Substitutions in a nanobody designed against an archaeal DUF1922 protein

The target is a DUF1922 domain-containing protein from Archaea.

Target sequence: MVEYYVITCPYCGEYLACKVGARTKTCTLCGRRFEVRKARILRKVRDGREASIIIRYLKAKKAGISEQLYGKGGSEHHV

Starting nanobody, numbered sequentially like the target: QVQLVESGGGSAQPGGSLRLSCAVSGSIFRLKGMGWFRQAPGKQRELVARIHSDDGEINYADSVKGRFTISRDNGWNTVYLQSNSLKPEDSAVYYCNVHSVDERTGEHLFYWGQGTQVTVSS

Folding the sequences together gives this model.
Amino acid sequence: MVEYYVITCPYCGEYLACKVGARTKTCTLCGRRFEVRKARILRKVRDGREASIIIRYLKAKKAGISEQLYGKGGSEHHV
Amino acid sequence: QVQLVESGGGSAQPGGSLRLSCAVSGSIFRLKGMGWFRQAPGKQRELVARIHSDDGEINYADSVKGRFTISRDNGWNTVYLQSNSLKPEDSAVYYCNVHSVDERTGEHLFYWGQGTQVTVSS
């Protein structure tokens, strides 16, 4: 069983998953590579599926709250 | 207030080139960087290239290294993607993206353009 961390990118705040034990992670949004130990760890979960579910939930919650400020997929919202 | 307008897309033959441009207007508090993403039908949107304003670091997707070059003007009013040695696999909608920070909350903000289609014939 391979456990995962759900983390935030220290450069842009994006929600990411990495395996417990990984030393570095490259952010899929801003492209920066960083040491996992320097990232904010939000949660440790039992597997990658659980991490994906949590990340999807966190991203959807943020999108609903920030809809006026931040667009995705070719849509923009201005405050 | 912030607007992003992509241009320069279109059709190319394999081995050809296209130069994408993104005109950025409006007030941007604490610009963090600018970049390009792309999304092909049935695939997730992926980072292609980004240039960061604080230290000038540039990041490319492995699939475009050596073929694509990101650049910007001195004022960060326009970001470019010079796309050389194009392949059918490069066909996608390309989106301009601007990363900033909200003045009041410190929240990371990402602005997205409407996209420009790049089609490389097979």
């Amino acid at each position: 069983m391979v456990e995962y961390y759900v983390i935030t990118c220290p450069y842009c705040g994006e929600y990411l998953a990495c395996k417990v034990g990984a030393r570095t992670k490259t952010c899929t949004l801003c492209g920066r590579r960083f040491e996992v130990r320097k990232a904010r760890i939000l949660r440790k979960v039992r597997d990658g599926r659980e991490a994906s579910i949590i990340i999807r939930y966190l991203k959807a919650k943020k999108a609903g709250i920030s809809e006026q400020l931040y667009g995705k997929g070719g849509s923009e919202h201005h405050v | 207030q912030v607007q992003l307008v992509e241009s320069g897309g279109g059709s190319a033959q394999p081995g050809g080139s296209l130069r994408l441009s993104c005109a950025v207007s409006g007030s941007i508090f604490r610009l963090k960087g600018m970049g390009w993403f792309r999304q092909a039908p049935g695939k997730q949107r992926e980072l292609v290239a980004r240039i960061h304003s604080d230290d000038g670091e540039i990041n490319y997707a492995d699939s475009v290294k050596g073929r694509f070059t990101i650049s910007r003007d001195n004022g960060w009013n326009t970001v470019y993607l010079q796309s050389n040695s194009l392949k059918p696999e490069d066909s996608a909608v390309y989106y301009c993206n601007v990363h900033s920070v909200d003045e009041r909350t410190g929240e990371h903000l990402f602005y997205w353009g409407q996209g420009t289609q790049v089609t490389v014939s097979s």

Every structure and binding outcome here comes from computation rather than experiment.

1. The first variant carries T to Y at position 105 and is predicted to outperform the starting design. This CDR3 threonine has no lasting contact, whereas tyrosine rests against the target's helical L69 and Y70, probably because its ring offers more reach and nonpolar surface. Binder D102 and L109 also engage Y70, although framework W112 leaves target L29. This variant becomes the incumbent.

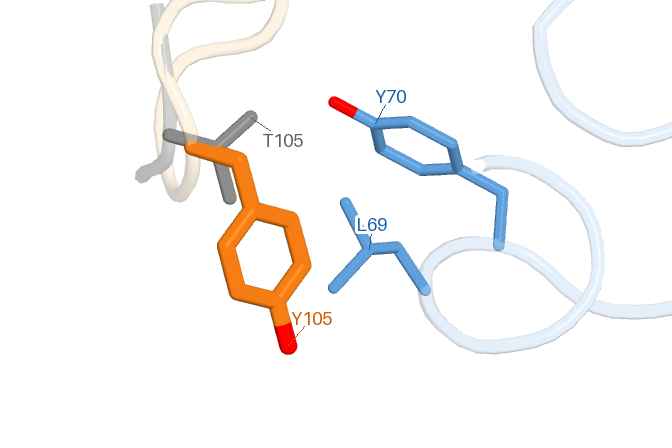
T to Y at position 105 (old side chain gray, new orange) beside target L69 and Y70 (blue), with the old binder laid onto the new pose. Here and below, any dashes link polar atoms that lie close in one sampled model; the discussion ignores those that don't recur across predictions.

2. With D to T at position 55 and E to L at position 107, the variant behaves in the model as a far weaker binder. In the incumbent, D55 of CDR2 forms a salt bridge with target R32, and E107 of CDR3 lies against target Y70. The variant cannot be placed reliably, so its contacts are unknown. Losing the charge opposite R32 is a plausible cause, but neither substitution is tested alone.

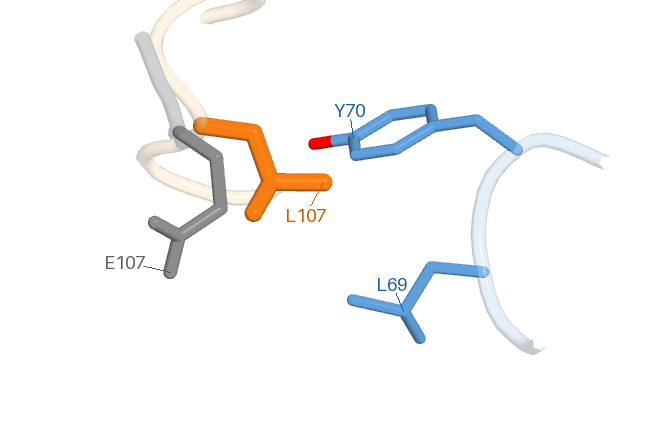
E to L at position 107 near target L69 and Y70, with the variant laid onto the earlier design's pose.

3. Next come E to G at position 107 and L to Y at position 109, and predicted affinity worsens. Glycine gives up the glutamate's contact with target Y70. The new tyrosine hydrogen-bonds to Y70 and touches target G74 in place of S75. Binder W112 gains target L29 and E76, but Y105 loses L69. The added contacts apparently fail to repay the losses, and the incumbent stays.

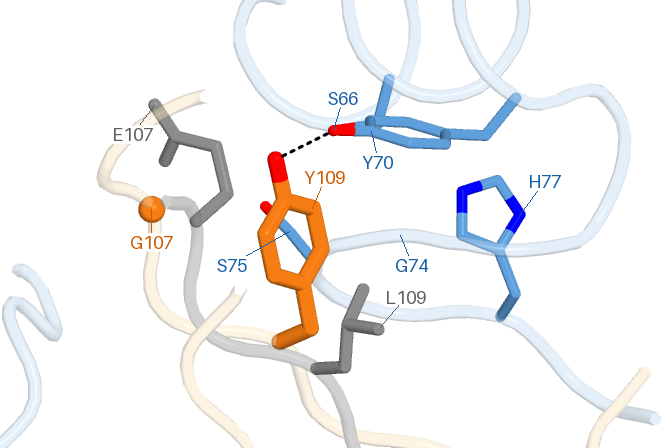
L to Y at position 109 and E to G at position 107, with target S66, Y70, G74, S75 and H77.

4. The variant carrying N to H at position 59 is expected to bind better than the incumbent. Both CDR2 side chains lie against target G31 and hydrogen-bond to its backbone, and the only other difference is that binder E57 loses a nonpolar contact with target R32. The contacts do not explain the gain, though a flat ring may cover the exposed glycine backbone more fully. H59 is carried forward.

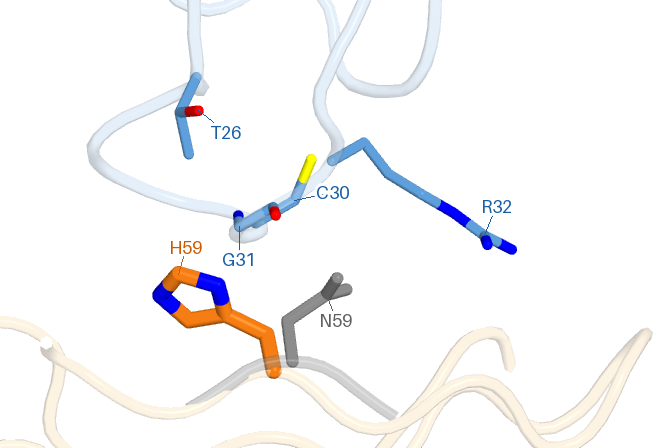
N to H at position 59, with target T26, C30, G31 and R32.

5. Combining H to F at position 52 with L to I at position 109 gives an improved binder in the model. In CDR2, phenylalanine forfeits the histidine's hydrogen bond to the backbone of target C30, but covers G31 as well as C30 and R32. Isoleucine keeps target S75 and releases Y70. Broader nonpolar coverage at position 52 may outweigh the lost bond, although the credit cannot be divided. Both substitutions enter the incumbent.

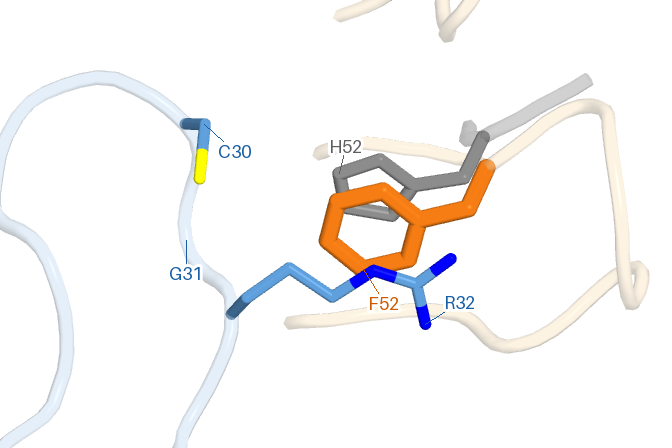
H to F at position 52, with target C30, G31 and R32.

6. After Y to L at position 105 and F to I at position 110, predicted affinity falls sharply. The incumbent's Y105 rests on target L69 and Y70 and hydrogen-bonds to the L69 backbone, while F110, also in CDR3, covers target C12, L29 and C30. No dependable complex emerges. Both replacements remain hydrophobic, which suggests that ring size or shape matters at one or both sites.

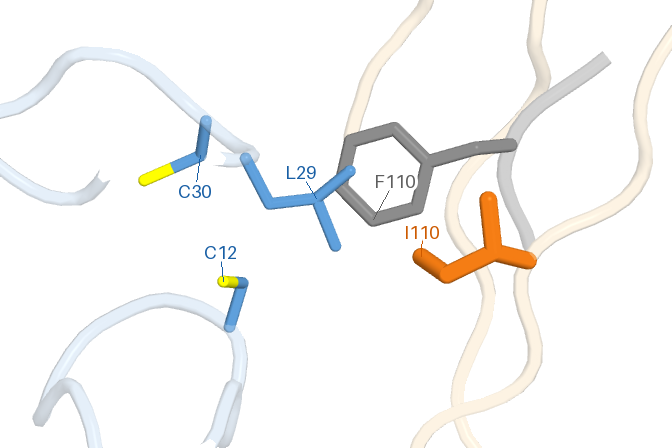
F to I at position 110, with target C12, L29 and C30.

7. This variant carries H to N at position 59, Y to T at position 105 and I to Y at position 109, and is predicted to fall far short of the incumbent. The pose shifts. N59 hydrogen-bonds to the backbone of target G31, but T105 abandons L69 and Y70, and Y109 merely grazes H77 where isoleucine met S75. Binder D102 also loses target Y70. Undoing two earlier gains probably contributes, so the cost of Y109 itself is unclear.

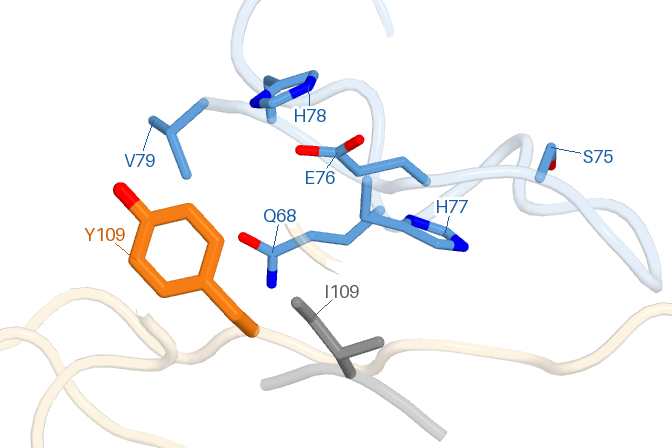
I to Y at position 109, with target Q68, S75, E76, H77, H78 and V79.

8. With D to S at position 102, the variant is modelled as roughly equivalent to the incumbent. The CDR3 aspartate contacts and hydrogen-bonds to target Y70, which serine only brushes. Binder E107 forms a hydrogen bond to Y70 instead, so one acidic group seems able to stand in for another. The incumbent keeps D102.

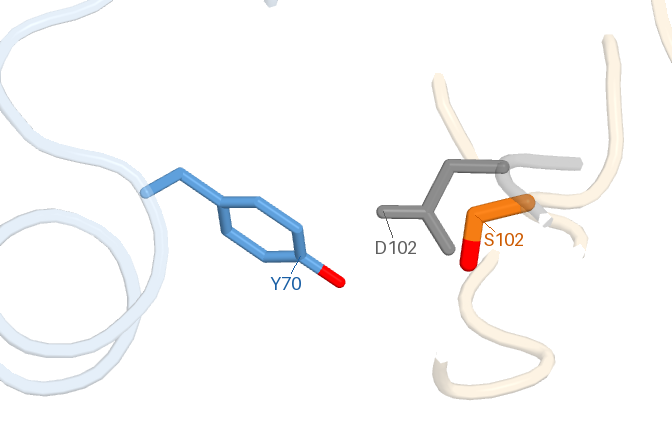
D to S at position 102, with target Y70.

9. The substitutions D to S at position 55, G to L at position 106 and H to R at position 108 greatly reduce predicted affinity. In the incumbent, D55 pairs with target R32, G106 skims Y70 and H108 lies on C12. The variant has no trustworthy pose. The lost salt bridge, a loop stiffened by replacing glycine, or a long cation in place of a compact ring could each contribute.

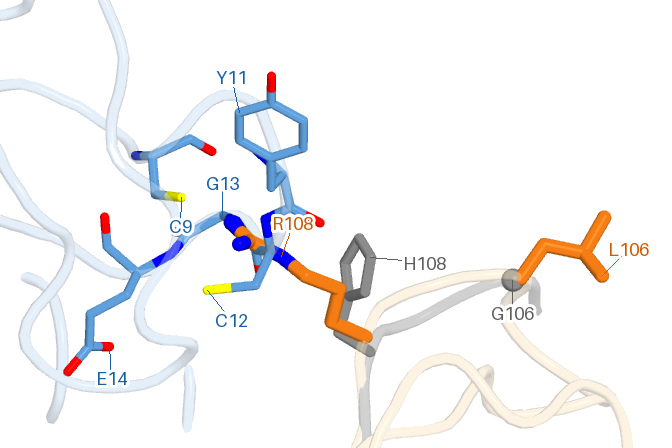
H to R at position 108 and G to L at position 106, with target C9, Y11, C12, G13 and E14 and the variant laid onto the earlier design's pose.

10. Carrying D to S at position 55 and Y to L at position 105, the variant is predicted to underperform the incumbent. Serine scarcely reaches target R32, and binder E57 loses its salt bridge there too. Leucine still covers target L69 and Y70, but without tyrosine's hydrogen bond. New bonds from binder H108 to the target Y11 backbone and from W112 to target E76 do not compensate. Because a pose survives, neither substitution seems sufficient to explain the larger losses in variants 6 and 9.

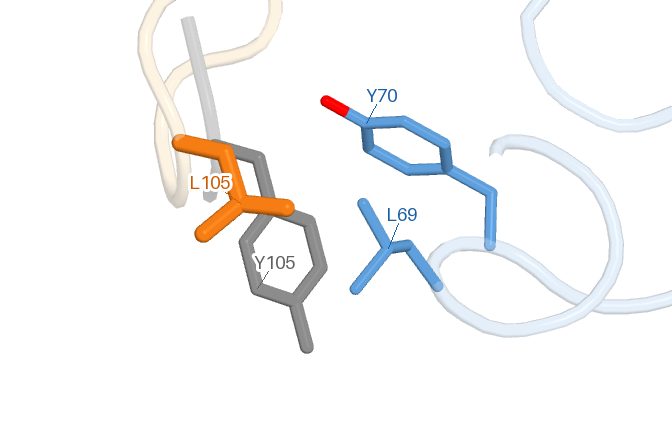
Y to L at position 105, with target L69 and Y70.

11. With R to K at position 30, H to W at position 99 and S to A at position 100, the variant behaves as a stronger binder in the model. Binder positions 30 (CDR1) and 100 (CDR3) make no persistent contact before or after. H99 of CDR3 touches only target C12, whereas tryptophan spans Y11, C12 and C30. Binder H108 gains a hydrogen bond to the Y11 backbone, and E57 loses its bridge to target R32. The larger ring on this uncharged patch is the likeliest source of the gain, though it is not isolated. All three substitutions are carried forward.

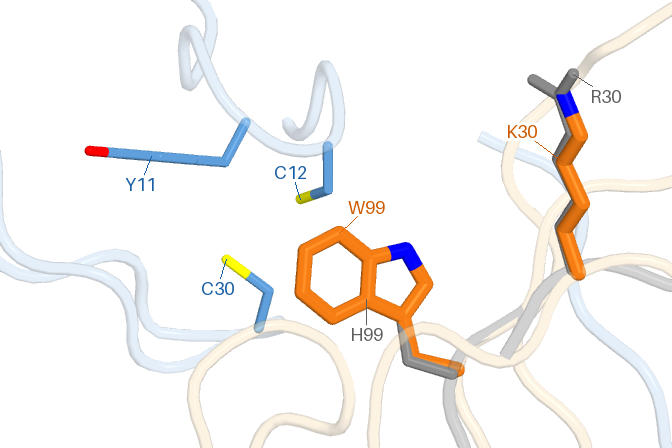
H to W at position 99 and R to K at position 30, with target Y11, C12 and C30.

12. On changing F to K at position 110, predicted affinity drops steeply. The incumbent's phenylalanine sits among target C12, L29, C30, H77 and V79, and its backbone hydrogen-bonds to that of H77. The lysine variant cannot be positioned with confidence. A flexible, charged chain probably cannot replace a ring in these largely nonpolar surroundings, and variant 6 is consistent with a need for the ring itself.

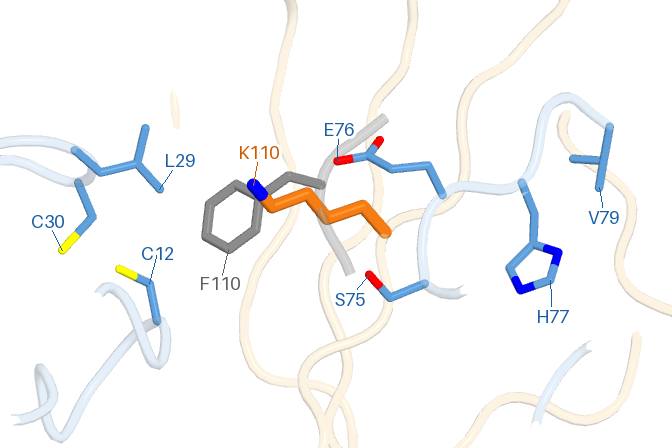
F to K at position 110, with target C12, L29, C30, S75, E76, H77 and V79.

13. This variant bears D to E at position 55, E to V at position 107 and Y to G at position 111, and is expected to bind less well than the incumbent. E55 keeps the charge but loses target R32, which binder E57 takes up. V107 exchanges a salt bridge with target K62 for contacts with Y70 and V79, and G111 loses target E76. Elsewhere in CDR3, Y105 leaves Y70, I109 leaves H78, and H108 loses its backbone bond to V79. The loop appears to loosen, with no single substitution clearly responsible.

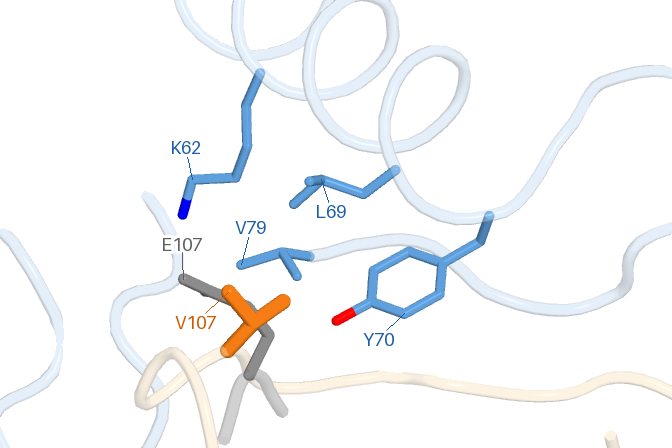
E to V at position 107, with target K62, L69, Y70 and V79.

14. With H to E at position 59, the modelled binder is severely compromised. Histidine lies against target G31, whereas the glutamate variant yields no reliable arrangement. Since asparagine is tolerated here, the likely difficulty is a negative charge against exposed backbone, despite the neighbouring target R32.

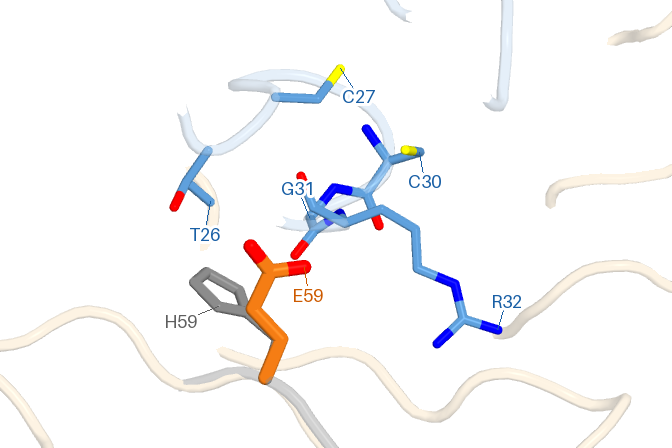
H to E at position 59, with target T26, C27, C30, G31 and R32 and the variant laid onto the earlier design's pose.

15. Pairing R to K at position 50 with Y to L at position 105 makes predicted affinity much worse, and no credible pose remains. The incumbent's R50, in CDR2, lies on target C30 and hydrogen-bonds to the backbones of L29 and C30, while Y105 covers L69 and Y70. Because L105 permits a pose in variant 10, suspicion falls on lysine, which retains the charge but lacks arginine's broad, planar array of hydrogen-bond donors.

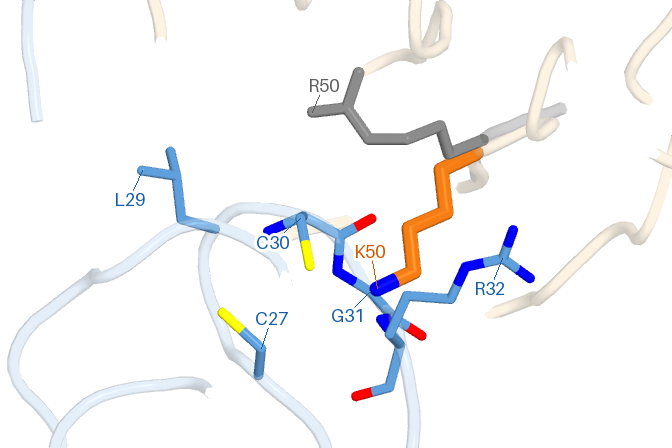
R to K at position 50, with target C27, L29, C30, G31 and R32 and the variant laid onto the earlier design's pose.

16. The variant carrying D to E at position 54 and D to S at position 102 about matches the incumbent in predicted binding. In CDR2, E54 keeps only a glancing contact with target R32, but binder E57 supplies a replacement salt bridge. S102 again loses the hydrogen bond to target Y70, and binder E107 moves from target K62 to Y70. Neighbouring side chains seem to absorb both changes, and neither is adopted.

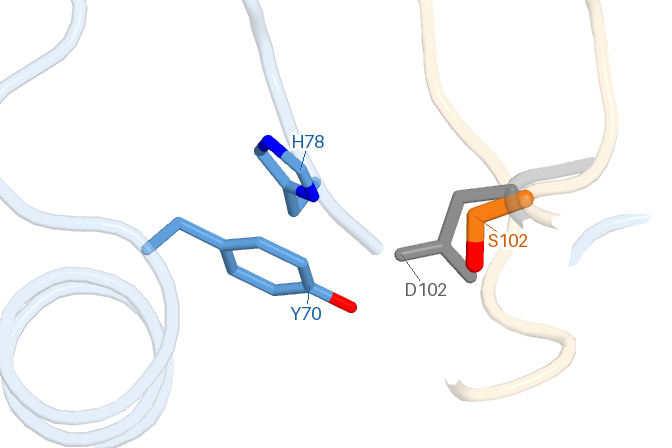
D to S at position 102, with target Y70 and H78.

17. With R to I at position 50, the variant behaves as a far poorer binder in the model. The hydrogen bonds to the backbones of target L29 and C30 vanish, and the nanobody adopts a different pose, with isoleucine against target Y57. Together with variant 15, this suggests that arginine's hydrogen bonding anchors the orientation.

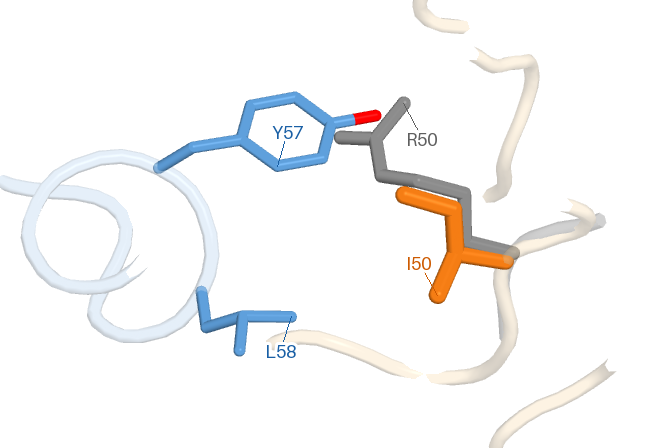
R to I at position 50, with target Y57 and L58 and the old binder laid onto the new pose.

The best design overall is variant 11, which has a confidently modelled interface and is predicted to bind far better than the start. It accumulates K30, F52, H59, W99, A100, Y105 and I109.

Final sequence: QVQLVESGGGSAQPGGSLRLSCAVSGSIFKLKGMGWFRQAPGKQRELVARIFSDDGEIHYADSVKGRFTISRDNGWNTVYLQSNSLKPEDSAVYYCNVWAVDERYGEHIFYWGQGTQVTVSS

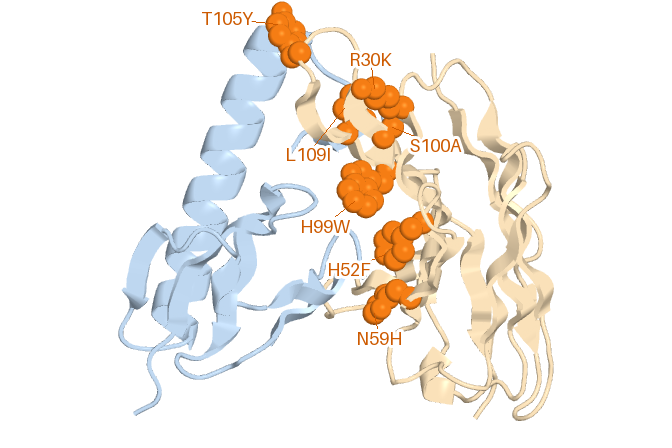
The whole final complex, with the target pale blue, the binder pale orange and side chains that differ from the start as orange spheres.

The predictions favor a binder that covers the target's Y11, C12 and L29 to G31 with rings: phenylalanine at positions 110 and 52, tryptophan at 99 and histidine at 59, supported by H108 and framework F37. They favor arginine at position 50 to hydrogen-bond to the L29 and C30 backbone, and tyrosine at 105 against L69 and Y70. Binder H108 to W112 also run along target S75 to V79, partly through backbone hydrogen bonds.

Acidic side chains suit target R32 and K62. Aspartate at position 55 and glutamate at 107 appear worth keeping, since every variant replacing either fares worse, though always alongside other substitutions. Positions 54 and 102 are more forgiving. The clearest things to avoid, according to the predictions, are lysine at 110, glutamate at 59 and the loss of arginine at 50.